Client: How does a binder grip a site that mixes greasy leucines, charged side chains and backbone groups needing hydrogen-bond partners? My target is a bacterial UspA domain protein.

Its sequence is: MTIVVAYVPRPEGHAALDKGIAMAKESGERLVVVNASPGGPHDDTTMIDGSELERLEQRLVDEAVPGEVKQFVRGNSAVNEIYALIEKENASLLIIGLRKRSAVGKLLLGSVAQELLLNVSCPVLAVKAG

The starting minibinder, 91 residues long, is: MSKELRKKLKEFVKKHKDEDVNIALIDTPPKELELEEDGPFEYAEIKKGELAPVNLENPEDFANIFILKSKKAVKEFEKTFGVELEVKKLN

A model of the two together, with the target as the first chain:
Amino acid sequence: MTIVVAYVPRPEGHAALDKGIAMAKESGERLVVVNASPGGPHDDTTMIDGSELERLEQRLVDEAVPGEVKQFVRGNSAVNEIYALIEKENASLLIIGLRKRSAVGKLLLGSVAQELLLNVSCPVLAVKAG
Amino acid sequence: MSKELRKKLKEFVKKHKDEDVNIALIDTPPKELELEEDGPFEYAEIKKGELAPVNLENPEDFANIFILKSKKAVKEFEKTFGVELEVKKLN
């Protein structure tokens, strides 16, 4: 089975990736890291560039975790790309990161996170930045 | 959470996919969770019993939140996993 991580280049995305790698190492499952923009005003802060893509791929190799890193273009809805990926991979778990309101504040459950929680075909693990 | 538990949870979600059922596990107590924009968000929480925590290192910092929109699905979950649930709202 496959674990899917919804990755953004922010502290909560790093936490989701760290958790996914740890769980994949423990279970021997494949890990797919997906970077997809929800569109709108958040695009530039949620997308990775080619050098970060390469770093993520190298990390999977360095950690001896089988899998891949995928980036989806904005033309499609980020949630729909994630839904399709979960079905295609027969994923056992989706890991997402939740933003904090402040360094010591509550975790924010935004509309994209709510939509994923309601509609993906596997359990969702939501993690906070460490 | 063990691979075995994740398989059981996935099978449950697939069995009830036409009923807007899903299972979310959050690495924090629900009281520390806030809706950013939309609400209310309805969920179920374990009242009695337990599932294996997602992260065994800090079991007391872990909360299970279950998206179970049907009373039938809530009862079937309770029976399948040997737990008692309470339906709550996050605002």

Consultant: The starting design pairs its first strand with the target backbone at Val124 and Ala126, and its second with target Leu107 and Leu109. Its first helix lies against the target loops around Asn90 and Cys122. All structures and outcomes here are computed rather than measured, with each change judged by how a structure prediction model rates the interface. Each round alters the best design so far, and its replacements stay only if predicted affinity rises.

Client: What happens with p.Lys10Glu and p.Asn64Gly?

Consultant: Predicted affinity falls sharply. In the binder's first helix, Lys10 hydrogen-bonds to target Asn90 and the backbone of Ala91, while glutamate just rests against target Ser92 and Pro123. A negative charge may sit poorly near backbone carbonyls. Binder position 64 makes no lasting target contact, though glycine could loosen its strand.

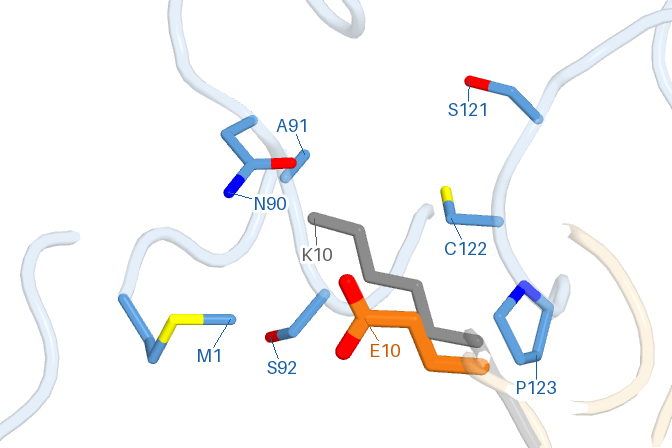
The p.Lys10Glu replacement near target Asn90, Ser92 and Pro123, with the old side chain gray, the new one orange and target residues blue. Each close-up shows one of several predicted models, with close polar atoms joined by dashes; a bond that most other predictions lack is treated as absent in the text.

Client: And p.Ile23Phe with p.Asp27Trp?

Consultant: Predicted affinity falls steeply, and the binder can no longer be placed reliably. Its Ile23 and Asp27 bond to the backbone of target Val124 and Ala126, respectively. Bulky rings may disrupt that pairing, but there are no trustworthy new contacts to inspect.

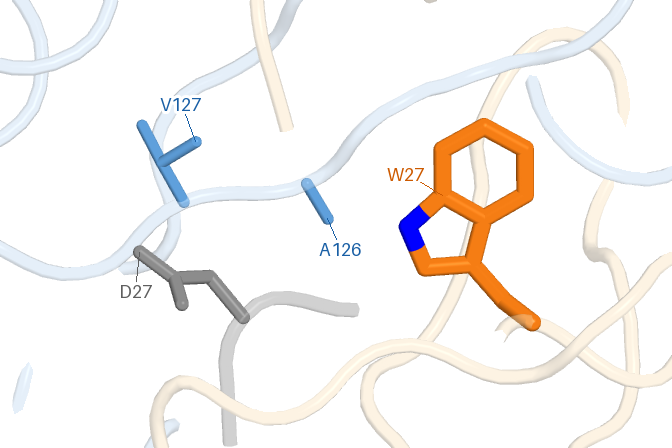
The p.Asp27Trp variant laid onto the earlier pose, beside target Ala126 and Val127.

Client: What about p.Thr28Asp and p.Glu36Pro?

Consultant: Predicted affinity falls. Binder loop residue 28 trades contact with target Leu107 for a salt bridge to Lys128. However, binder Pro36 loses glutamate's salt bridge to target Arg99 and its backbone bond to Leu109. Proline has no amide hydrogen to donate, a cost that may outweigh the gain.

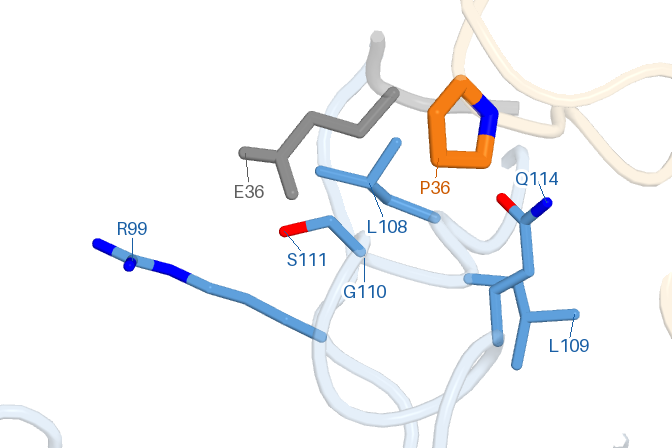
The p.Glu36Pro replacement beside target Arg99 and Leu109.

Client: Suppose p.Asp27Trp comes with p.Glu32Gln?

Consultant: There is a large fall in predicted affinity, again with no dependable placement. Binder Glu32 holds target Leu107 through its backbone, which glutamine could also do. Suspicion therefore rests on the tryptophan, although this round does not isolate it.

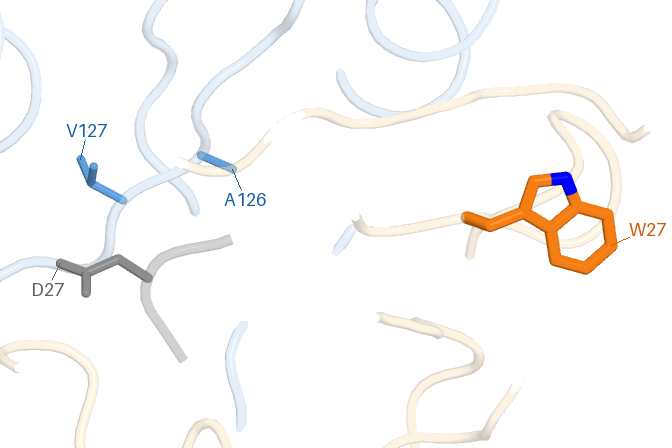
Target Ala126 and Val127, with the p.Asp27Trp variant superimposed on the earlier pose.

Client: How do p.Glu34Asp and p.Glu36Pro fare?

Consultant: Modelled affinity falls. In the binder's second strand, Glu34 forms a salt bridge with target Arg101 and backbone bonds with Leu107 and Leu109. Of these, aspartate keeps only the Leu107 bond, and may be too short to reach the arginine. Binder Pro36 again gives up target Arg99, so both replacements could contribute.

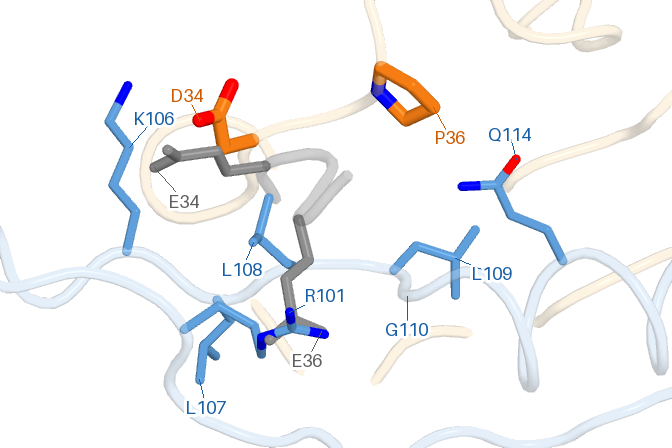
The p.Glu34Asp and p.Glu36Pro replacements near target Arg101, Leu107 and Leu109.

Client: What comes of p.Ala24Leu with p.Glu37Asp?

Consultant: Predicted affinity rises, and both are carried forward. In the binder's first strand, Ala24 touches target Leu117, whereas leucine reaches Val124 as well, plausibly burying more nonpolar surface. Binder loop residue 37 only grazes the target in either form. Leucine is the likelier cause, but this round cannot separate them.

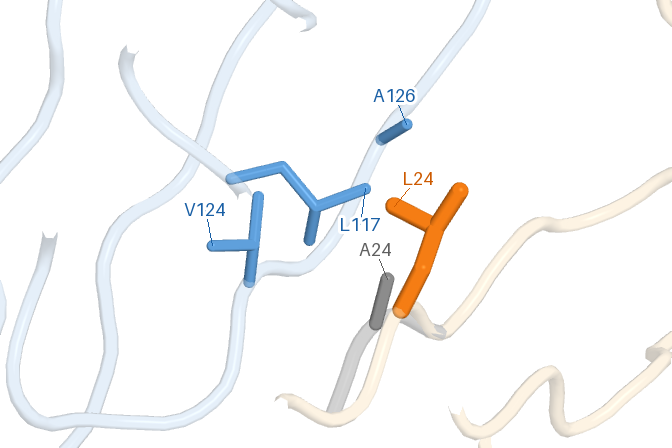
The p.Ala24Leu replacement beside target Leu117 and Val124.

Client: And p.Glu36Pro with p.Gly39Pro?

Consultant: Predicted affinity falls far below that of the best design so far. There, binder Glu36 bonds to the backbone of target Leu109 and Ser111; proline instead lies against target Gln114, and the binder shifts position. Its residue 39 has no persistent target contact, but two prolines may constrain this loop too much.

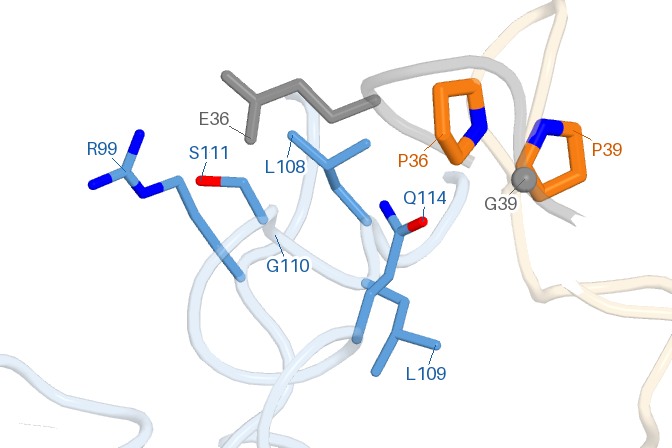
The p.Glu36Pro and p.Gly39Pro replacements with target Leu109, Ser111 and Gln114.

Client: What if p.Asp27Glu accompanies p.Glu36Pro?

Consultant: Expected affinity falls. Binder Asp27 only brushes the target in this design, while the longer glutamate gains a salt bridge to target Lys19 and a backbone bond to Ala126. Binder Pro36 again loses the bond to target Leu109. Every pairing with this proline so far fares worse, which points to it as the liability.

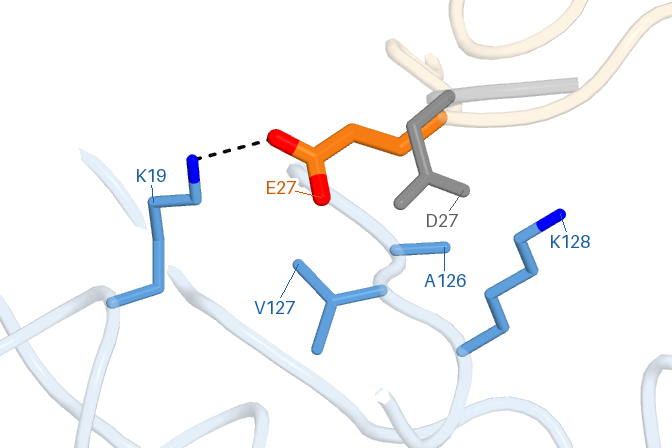
The p.Asp27Glu replacement with target Lys19 and Ala126.

Client: How about p.Asn22Ile and p.Glu34Trp?

Consultant: Predicted affinity falls a long way, leaving the binding arrangement uncertain. In the binder's first strand, Asn22 hydrogen-bonds to the backbone of target Leu117, Val120 and Cys122, which an isoleucine side chain cannot do. Nor can tryptophan reproduce the salt bridge to target Arg101. Either loss could matter.

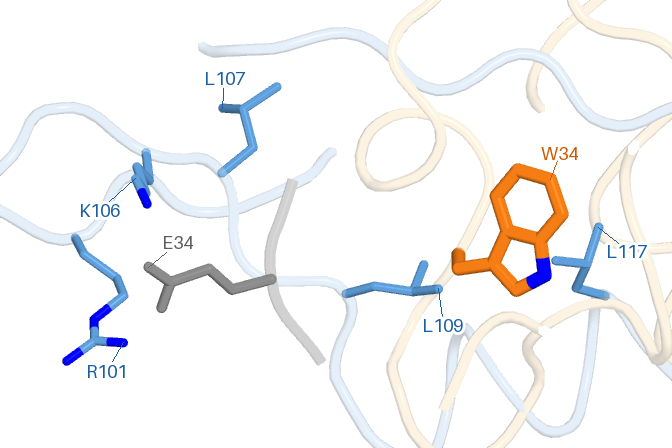
The p.Glu34Trp variant laid onto the earlier pose, near target Arg101 and Lys106.

Client: What do p.Leu33Trp and p.Leu35Tyr do?

Consultant: Computed affinity falls. These leucines in the binder's second strand lie against target Leu107 and Leu109, respectively, and neither aromatic replacement holds a stable contact. The larger, flat rings seem to fit this aliphatic surface less well.

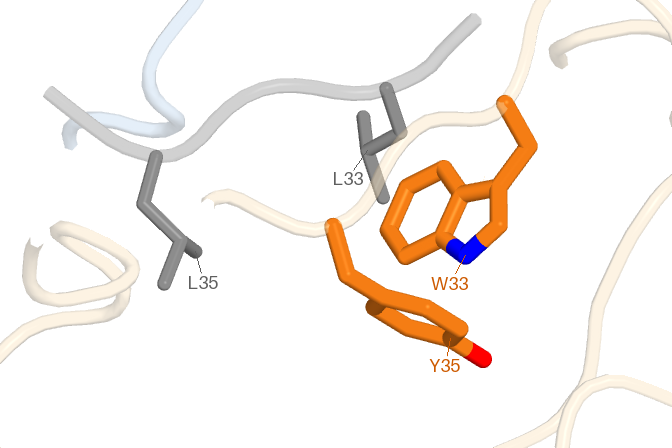
The p.Leu33Trp and p.Leu35Tyr replacements, with the old binder laid onto the new pose and no target residue near enough to draw.

Client: And p.Lys3Tyr with p.Leu25Met?

Consultant: Predicted affinity falls. In the binder's first helix, Tyr3 touches target Met1 and Glu29 as lysine does. Binder Met25 keeps the strand pairing and the contact with target Leu125, and adds Pro123. The contacts do not explain this result.

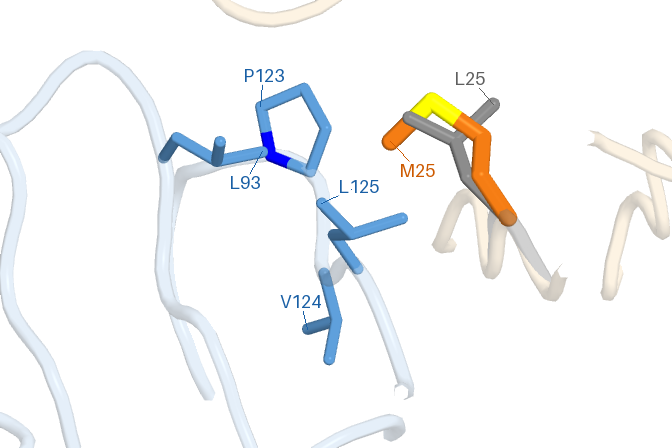
The p.Leu25Met replacement beside target Pro123 and Leu125.

Client: What about p.Lys10Leu and p.Val74Ile?

Consultant: Predicted affinity rises, so both join the best design so far. Binder Leu10 gives up lysine's hydrogen bonds and settles against target Met1, Ser92 and Cys122, while binder Lys14 takes over bonding to target Asn90. A nonpolar side chain may suit the neighbouring methionine and cysteine. Binder Glu36 also regains its salt bridge to target Arg99. Position 74, in the binder's second helix, makes no lasting target contact, but an indirect contribution remains possible.

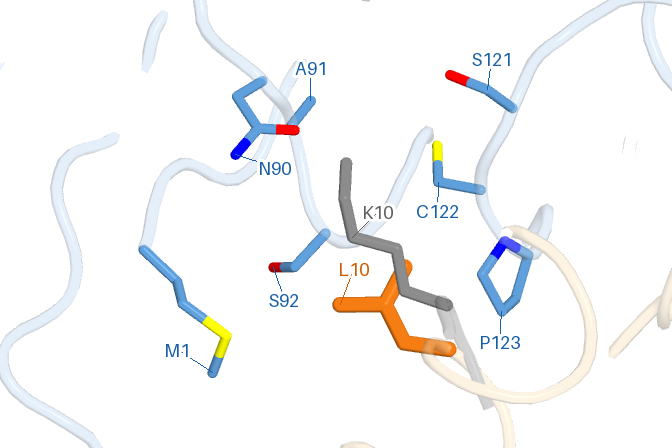
The p.Lys10Leu replacement among target Met1, Ser92 and Cys122.

Client: How do p.Leu10Glu and p.Asn22Glu compare?

Consultant: Predicted affinity falls sharply. Of leucine's target neighbours, binder Glu10 retains only Ser92. Binder Glu22 touches target Leu117 and Leu118 but loses asparagine's bonds to the backbone. Unlike an amide, a carboxylate cannot donate hydrogen bonds, and both new charges are probably costly to shield from water.

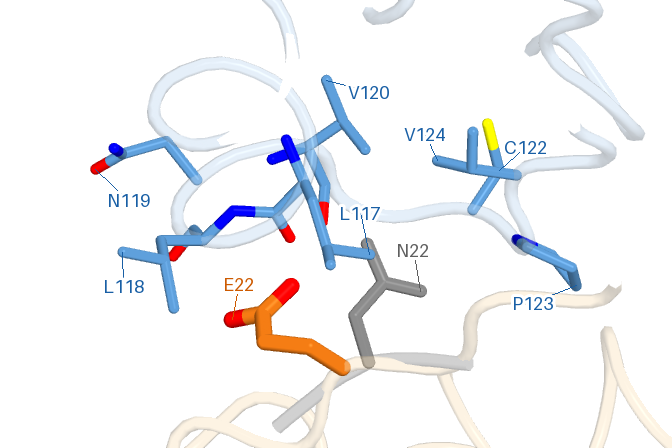
The p.Asn22Glu replacement near target Leu117, Val120 and Cys122.

Client: What follows from p.Ile26Leu and p.Asp27Asn?

Consultant: Modelled affinity falls. In the binder's first strand, residue 26 only skims the target either way, and binder Asn27 keeps aspartate's contacts with target Val127 and Lys128. Farther off, binder Glu36 loses its salt bridge to target Arg99, but the local contacts offer no clear explanation.

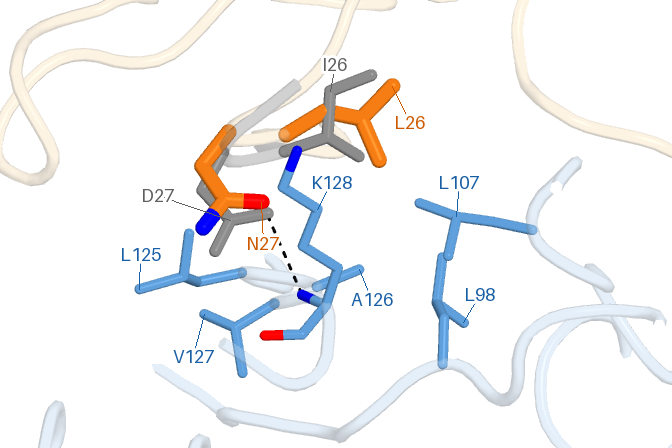
The p.Ile26Leu and p.Asp27Asn replacements beside target Ala126, Val127 and Lys128.

Client: And p.Ile23Phe with p.Glu36Leu?

Consultant: The fall in predicted affinity is large. Binder Phe23 preserves the backbone bond to target Val124 and adds contact with Pro123. Binder Leu36 still touches target Leu108 and Gly110, but loses the Arg99 salt bridge and Leu109 backbone bond. Those polar losses are a plausible cause, though phenylalanine may share the blame.

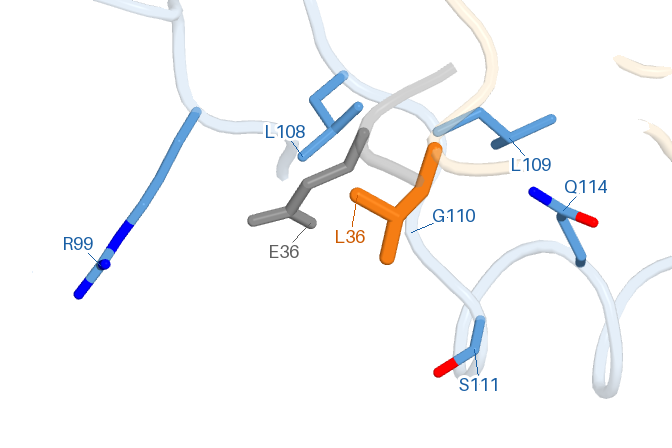
The p.Glu36Leu replacement near target Arg99, Leu108 and Gly110.

Client: What about p.Asn22Glu with p.Glu34Ser?

Consultant: Predicted affinity falls steeply. Binder Glu22 again forfeits asparagine's bonds to the target backbone. Binder Ser34 stays paired with target Leu107 and Leu109, but loses the Arg101 salt bridge and the contacts with Lys106 and Leu108. Strand pairing alone seems insufficient, though either replacement could dominate.

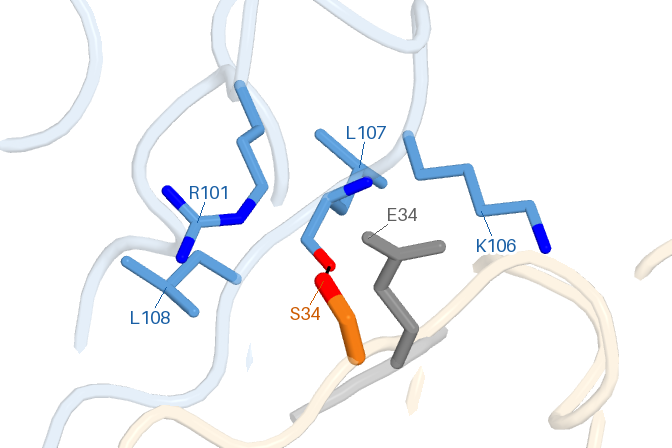
The p.Glu34Ser replacement beside target Arg101, Lys106 and Leu108.

Client: Which design is best overall?

Consultant: The one carrying p.Lys10Leu, p.Ala24Leu, p.Glu37Asp and p.Val74Ile. Its predicted affinity is far above that of the start, and its interface is modelled with confidence.

Its sequence is: MSKELRKKLLEFVKKHKDEDVNILLIDTPPKELELEDDGPFEYAEIKKGELAPVNLENPEDFANIFILKSKKAIKEFEKTFGVELEVKKLN

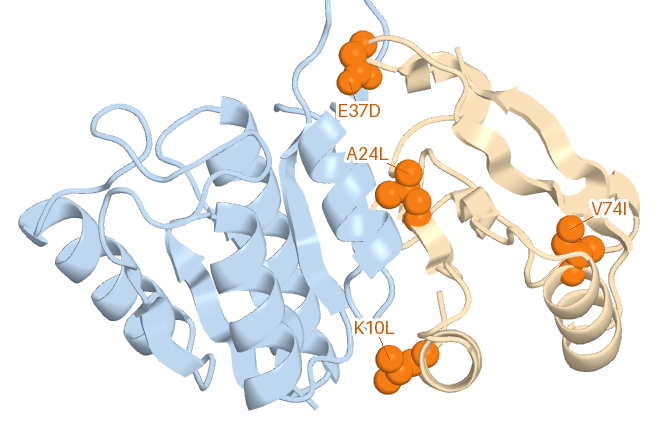
The whole final complex, with the target pale blue, the binder pale orange and side chains that differ from the start as orange spheres.

Client: So what does this target want from a binder?

Consultant: The predictions favor two strands paired with the target backbone: binder residues 23 and 25 with target Val124 and Ala126, and binder residues 32 to 36 with target Leu107 and Leu109. Around these, they favor binder leucines at 10, against target Met1 and Cys122, at 24, against target Leu117 and Val124, and at 25, 33 and 35, against the target's own leucines. The preferred polar anchors are binder Asn22, whose amide bonds to the target backbone, and binder Glu34 and Glu36, which reach target Arg101 and Arg99.

The predictions disfavor proline at binder position 36, negative charge at 10 or 22, shorter or uncharged substitutes for the two glutamates, and bulky aromatics at 23, 27 and 33 to 35. Because the replacements come in pairs, each single-position preference remains an inference.